User: The target is a DUF2490 domain-containing protein from Chitinophagaceae.

Target sequence: MNRKIAGLFLLLFCIPKLNFAQNRLKTNNTVIWLNQFHTININEHIAVLAEYQWRRTEGLKSWQQSLLRGGIQYKFKNGLSVLAGYAWTETFPYGDYPPKAAQPFPEHRIYEQVIWNDNIGRVLLNHRGRLEQRFLGVLDPAATDGRAITKWNYLNRLRYQLRVTLPLNNATLTDNTFYTAAFDEIFIGFGKNVNANVFDQNRIGLALGYKLNKRLGFEVVAFNQTVQQGAQIDGKSVFQYNNGFMLNANFNWN

Starting minibinder: QLTEEEEDDAIAEEIREEMQELKDEIQEIAEAKQGEEFTAEDKAELMQLIMEKYPGAREKLKRLFG

Backbone model:
Amino acid sequence: MNRKIAGLFLLLFCIPKLNFAQNRLKTNNTVIWLNQFHTININEHIAVLAEYQWRRTEGLKSWQQSLLRGGIQYKFKNGLSVLAGYAWTETFPYGDYPPKAAQPFPEHRIYEQVIWNDNIGRVLLNHRGRLEQRFLGVLDPAATDGRAITKWNYLNRLRYQLRVTLPLNNATLTDNTFYTAAFDEIFIGFGKNVNANVFDQNRIGLALGYKLNKRLGFEVVAFNQTVQQGAQIDGKSVFQYNNGFMLNANFNWN
Amino acid sequence: QLTEEEEDDAIAEEIREEMQELKDEIQEIAEAKQGEEFTAEDKAELMQLIMEKYPGAREKLKRLFG
Repeated sequence: MNRKIAGLFLLLFCIPKLNFAQNRLKTNNTVIWLNQFHTININEHIAVLAEYQWRRTEGLKSWQQSLLRGGIQYKFKNGLSVLAGYAWTETFPYGDYPPKAAQPFPEHRIYEQVIWNDNIGRVLLNHRGRLEQRFLGVLDPAATDGRAITKWNYLNRLRYQLRVTLPLNNATLTDNTFYTAAFDEIFIGFGKNVNANVFDQNRIGLALGYKLNKRLGFEVVAFNQTVQQGAQIDGKSVFQYNNGFMLNANFNWN
Repeated sequence: QLTEEEEDDAIAEEIREEMQELKDEIQEIAEAKQGEEFTAEDKAELMQLIMEKYPGAREKLKRLFG
């Protein structure tokens, strides 16, 4: 038990280490994400998913991002599942490089996802591949008080996450089970409208969770979110390093 | 000769090094395509990299957690 917990901790944190001085502008931010996830099981194969993420910075003082997501999942018997879904985000200006007076902007996503579950004894491995078609709203800079959209920029993005989970006080994730987990996720942008940020984002985190029962679970995650902005400033790429916590509530409905 | 903790540290470091190599390769492919369209062949190359690395990483995870 203690060795396996130590193993997950030892896997913690492989931030991409760039081995040479980078020509970058950097900003560091603290974030707190309060998230709720809902799974509505229609039958043994089909589930409807919904989630909301309240992403804050400067403690809970300021907006970072609001994200609403929904999708339909088909679960195969072999640990594979596929999903098609939609997300709506509002992204707020934060940190040293976006002007604080800039307006929040909307983004709509259509996405396809594959999940594959594997295990090594008690240790659970979850692979998540996701392909996103993103429509980013471009605001009229001359608008005085409105949020008029002048166009929608289309971007493609591929994501891959590996998550490793270890149940702590039970052999499996049954009722009244604490667990720990670690994850790493890379985001790759592509297509004609991707400029500086082909490497778009990376997330790495360490979680402690509690499955109360079949319907309800909670998770606290310490994580880093590294984001490269699409636009450069004076020929320099702009990186946001966001460190903080997620608080996740997981609801399962029959 | 190594303690259990020292063996676990070594295995974890190997896994971290391999993950970093994978991320570096993904980033190199992505940077070579900066400003270009990402083709079906490019997506297949990325998937192939992941599939090639996973069996080795899984075996090391088994050594660490087994």

All structures and changes in binding here are computed, not measured. What happens in the first trial, with binder edits K23Y and I26A?

Reply: Both sit in helix 1, with unknown contacts because the starting design cannot be reliably placed on the target. Predicted affinity is lower. The variant's placement is also uncertain, and neither edit can be blamed alone.

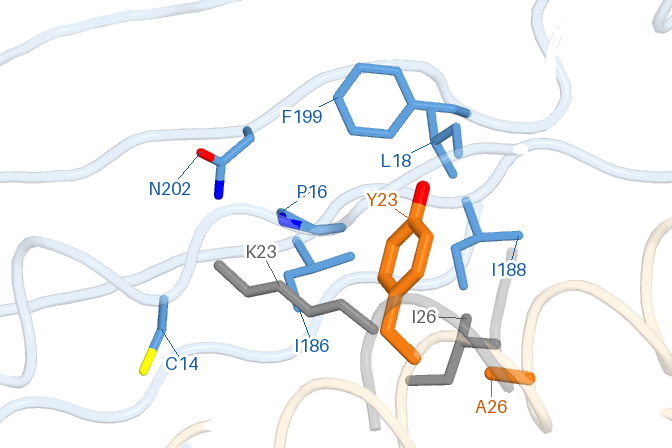
K23Y and I26A near target I186, I188 and F199, with old side chains gray, new ones orange and target residues blue. Throughout, dashed lines are the polar contacts of just the one model drawn; some don't hold up in repeat predictions, and the text doesn't count them.

User: What about E37F?

Reply: This loop glutamate has no known partner in the starting design. Phenylalanine is computed to be unfavorable, with no dependable pose to explain why.

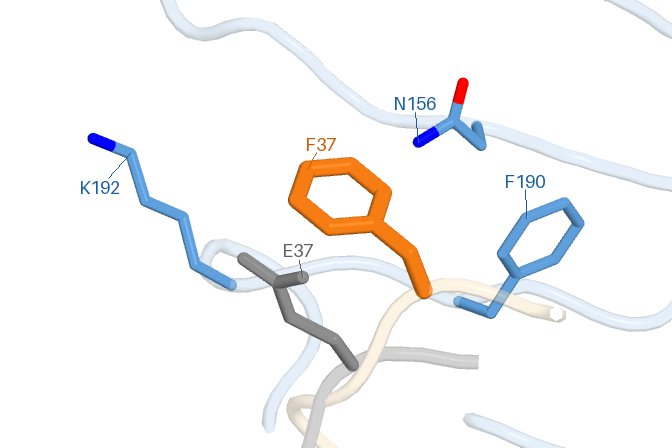
E37F with target N156, F190 and K192.

User: And I26S?

Reply: This puts a small polar group in place of the helix 1 isoleucine, whose contacts are unresolved. The modelled interaction gets weaker. Lost hydrophobic bulk could explain both this and the trial containing I26A, though the pose remains uncertain.

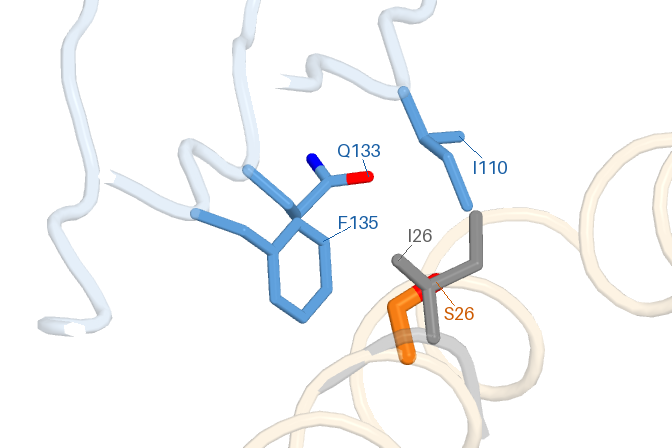
I26S with target I110, Q133 and F135, the old binder overlaid on the new pose.

User: How do D8K and Q34A fare together?

Reply: Neither D8, in binder helix 1, nor Q34, in its loop, has an assignable partner. By the model, the variant is less likely to bind. It also lacks a reliable placement, so the cause is unclear.

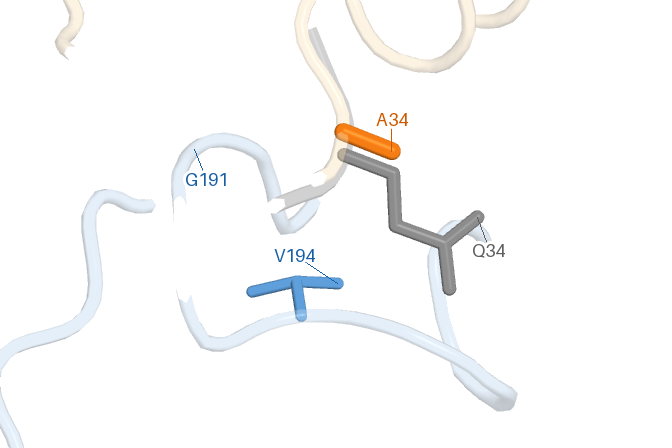
Q34A with target G191 and V194, the old binder overlaid on the new pose.

User: What does A12E do?

Reply: It adds negative charge at a helix 1 position with undetermined contacts. Predicted affinity drops, without a trustworthy structure to interpret. The start remains the best design so far.

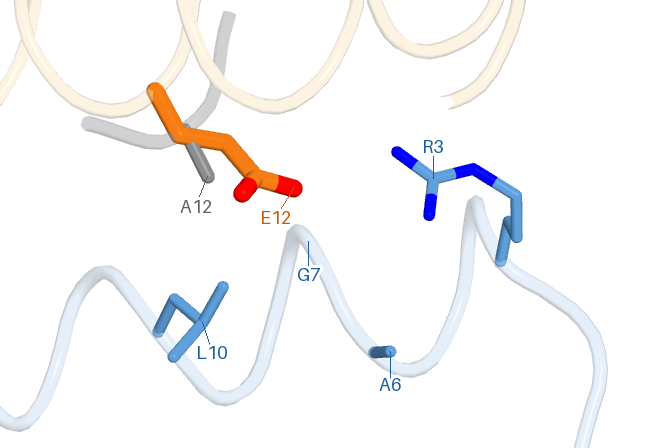
A12E with target R3, A6, G7 and L10.

User: And D9I?

Reply: This helix 1 aspartate also has no established contacts. With isoleucine, the modelled interaction gets stronger, and the edit is kept. The binder now takes a defined pose, with I9 against target L10, which probably suits a hydrophobic neighbor better than a charged one.

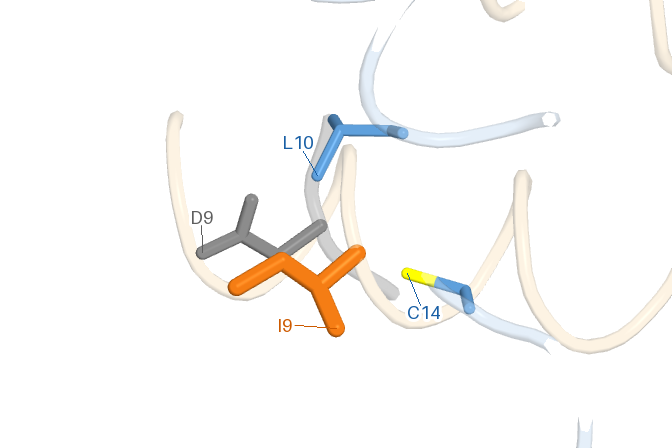
D9I with target L10 and C14.

User: What happens on adding Q34H?

Reply: In the binder's loop, Q34 hydrogen-bonds to the backbone of target N195 and rests against target V198. Predicted affinity is much higher, so Q34H joins D9I. Histidine retains both contacts and adds a hydrogen bond to the backbone of target V194, which may secure the two loops together. Binder F65 loses a backbone hydrogen bond to target K4.

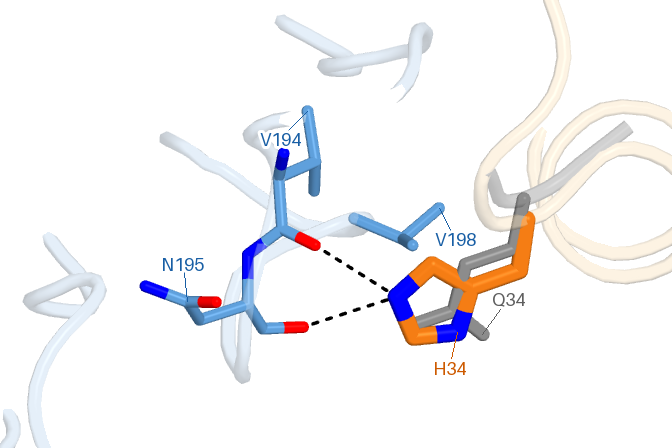
Q34H with target V194, N195 and V198.

User: How about R16Y?

Reply: From helix 1, R16 hydrogen-bonds to the backbone of target L10 and C14 and lies against target L11 and C14. The edit is computed to be strongly unfavorable and is dropped. Tyrosine touches only target L12, and probably cannot reproduce arginine's flexible reach and multiple hydrogen-bond donors.

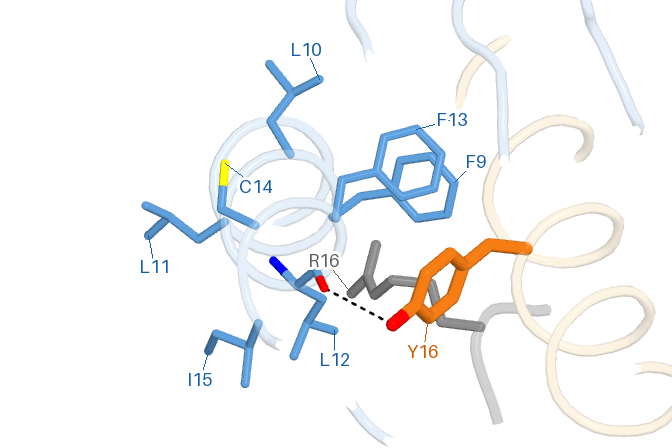
R16Y with target L10, L11, L12 and C14.

User: And L64H?

Reply: L64, in helix 2, nestles against target G7 and L11. The modelled interaction weakens, so leucine stays. Histidine finds no stable partner and the binder shifts: its Q27, A30 and L46 gain contacts around target I188 and F190, while its D8, I9 and A12 lose theirs with target R3 and L10. A polar ring seems poorly suited to this hydrophobic patch.

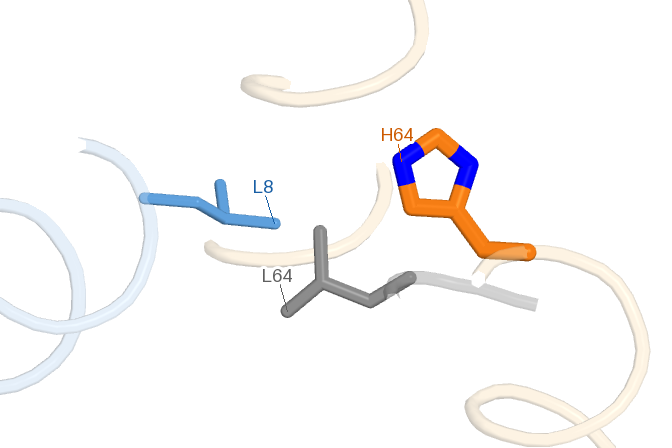
L64H with target L8, the old binder overlaid on the new pose.

User: What about L46V with A57I?

Reply: Both are in helix 2, where L46 contacts target L158 and A57 has no consistent partner. The pair is computed to be favorable and is carried forward. V46 still meets target L158, and I57 grazes target L162.

Elsewhere, binder A12, Q27 and L61 gain packing against target L11, I188 and V164, respectively, while binder I26, M51 and F65 lose packing against target I188, W116 and V164. This rearrangement may improve the fit, but neither edit can be credited alone.

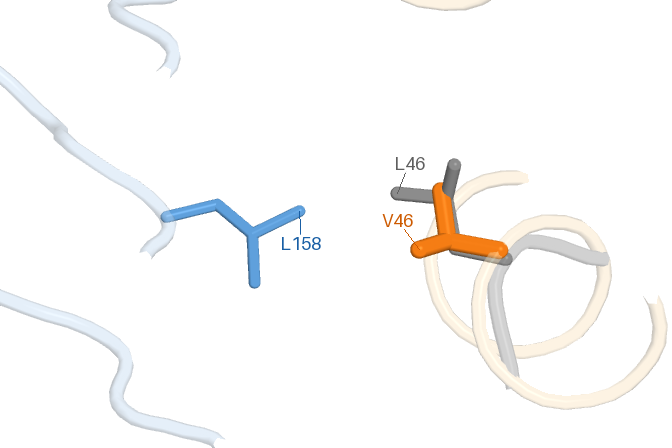
L46V with target L158.

User: What does E4W do?

Reply: E4, early in helix 1, only brushes target R3. Predicted affinity is about the same, and the edit is not kept. Tryptophan makes no lasting contact, suggesting a peripheral position. Binder R58 gains packing with target D118, while binder A12 loses target L11.

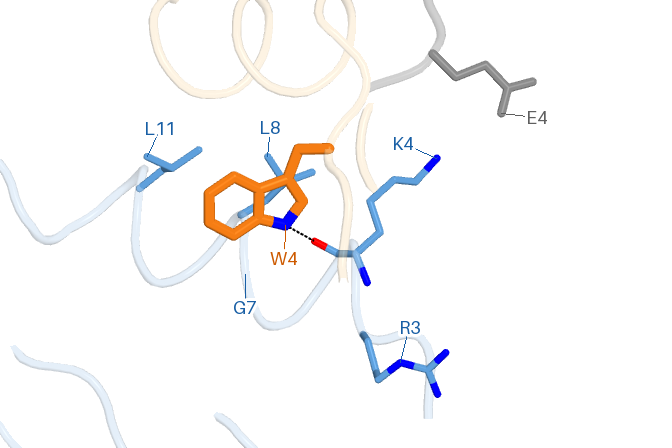
E4W with target R3, K4 and G7, the old binder overlaid on the new pose.

User: And I26R?

Reply: In the best design so far, I26 lightly touches target L158 and I188. Arginine makes the binder far less likely to bind, by the model, and is rejected. No reliable pose remains. A long, charged side chain probably suits this nonpolar surface poorly, and the alanine and serine trials also fit a need for hydrophobic bulk.

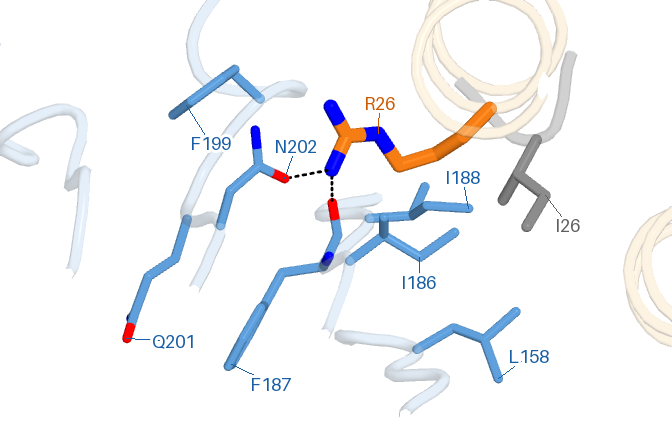
I26R with target L158, I186 and I188.

User: How does Q20S fare?

Reply: Q20, in helix 1, has no persistent target contact. The modelled interaction is essentially unchanged, so glutamine stays. Serine just reaches target K17, suggesting little depends on this position. Binder M51 gains contact with target W116, while binder A12 loses target L11.

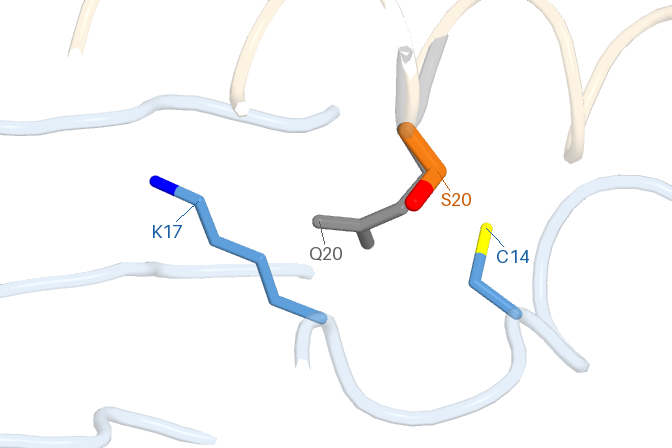
Q20S with target C14 and K17.

User: What about G35D?

Reply: This loop glycine skims target G191 and K192. Predicted affinity is lower, and the edit is discarded. Aspartate has no steady partner. Binder E36 and E37 lose their hydrogen bonds to target G191 and N156, and binder A12 loses target L11, although binder E4 gains a salt bridge with target R3. Glycine may allow a loop shape that aspartate disfavors.

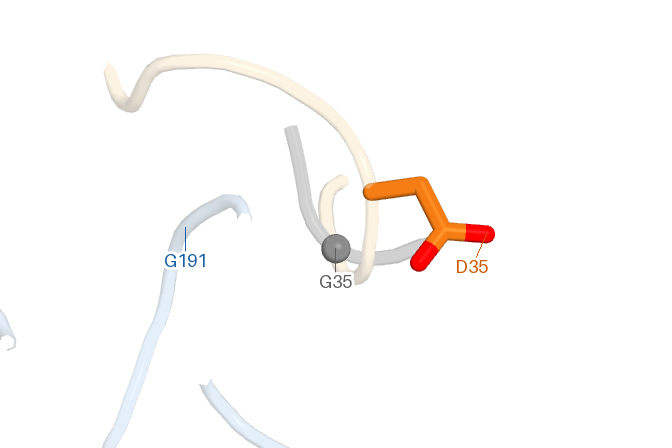
G35D with target G191.

User: And E37F combined with Y54N?

Reply: Loop residue E37 hydrogen-bonds to target N156. Y54, in helix 2, lies against target W116, D118 and H127 and hydrogen-bonds to that aspartate. The modelled interaction gets much weaker, so neither edit is kept.

F37 instead meets target Y154, N54 only hydrogen-bonds to target H127, and binder L61 gains target L125. Losing tyrosine's broad contact plausibly matters, but E37F was unfavorable alone in the starting design, so both may contribute.

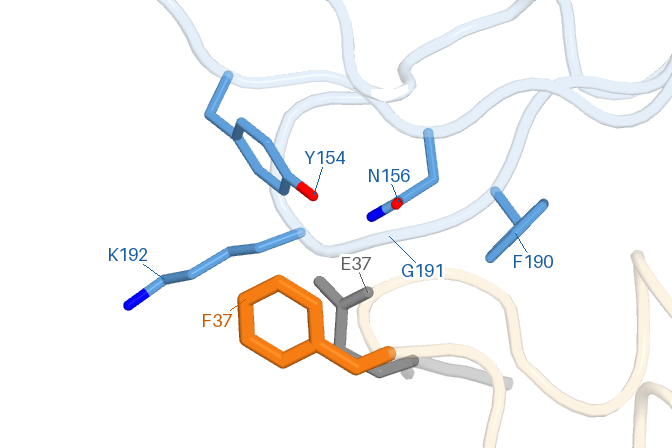
E37F with target Y154, N156 and F190.

User: What happens with R16K and E31D?

Reply: In helix 1, R16 now rests on target L11, and E31 on target V198. Predicted affinity falls sharply, and the pair is dropped. The binder can no longer be placed with confidence. Both edits preserve charge, so side-chain length or shape probably matters, though their effects cannot be separated.

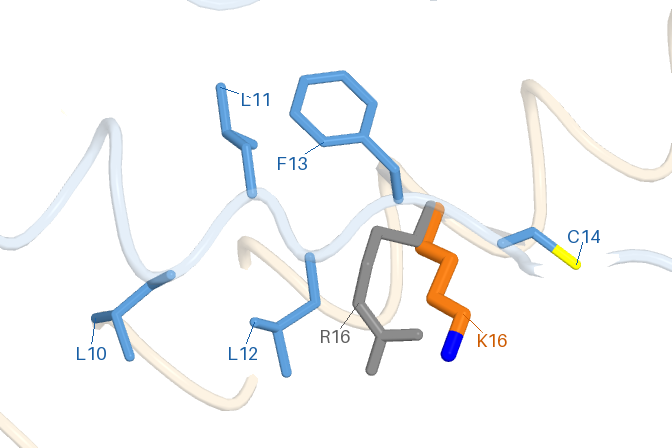
R16K with target L10, L11 and C14, the variant overlaid on the earlier design's pose.

User: Which design ranks best overall, and what does this target want from a binder?

Reply: The best carries D9I, Q34H, L46V and A57I, with a confident modelled interface and much higher predicted affinity than the start.

Final sequence: QLTEEEEDIAIAEEIREEMQELKDEIQEIAEAKHGEEFTAEDKAEVMQLIMEKYPGIREKLKRLFG

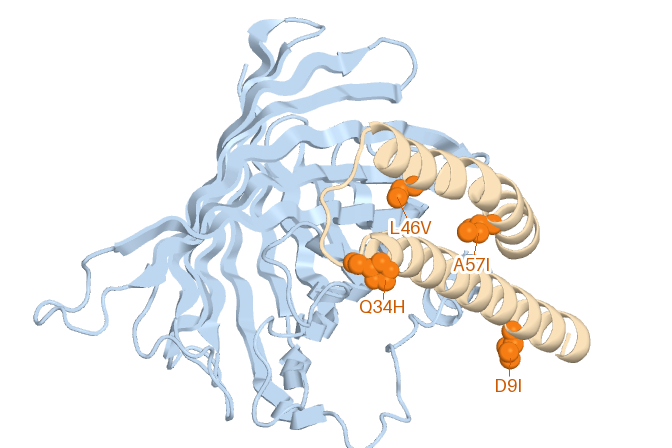
The whole final complex, with the target pale blue, the binder pale orange and side chains differing from the start as orange spheres.

The predictions favor nonpolar side chains against the target's N-terminal stretch around L10 and L11, supplied by binder I9, A12, I15, L64 and F65. Alongside them, they favor arginine at binder position 16, while binder D8 pairs with target R3.

Across the target's strands, they favor hydrophobic residues such as binder M19, L22, I26, V46, I50 and L61, with aromatic Y54 against target W116 and H127. Binder K23 and R58 add salt bridges to target D184 and D118. Many of these positions are supported by modelled contacts rather than individual edits.

In the binder's loop, they favor histidine at 34, glycine at 35 and glutamate at 37, beside the backbone bond from binder E36 to target G191. Histidine brings a large predicted gain, although its contacts are not among those of the final interface.

The predictions argue against charge at binder positions 9, 12 and 35, small or charged residues at 26, histidine at 64, and aromatic replacements at 16 or 37. They also disfavor shortening binder R16 and E31 together, even with their charges preserved.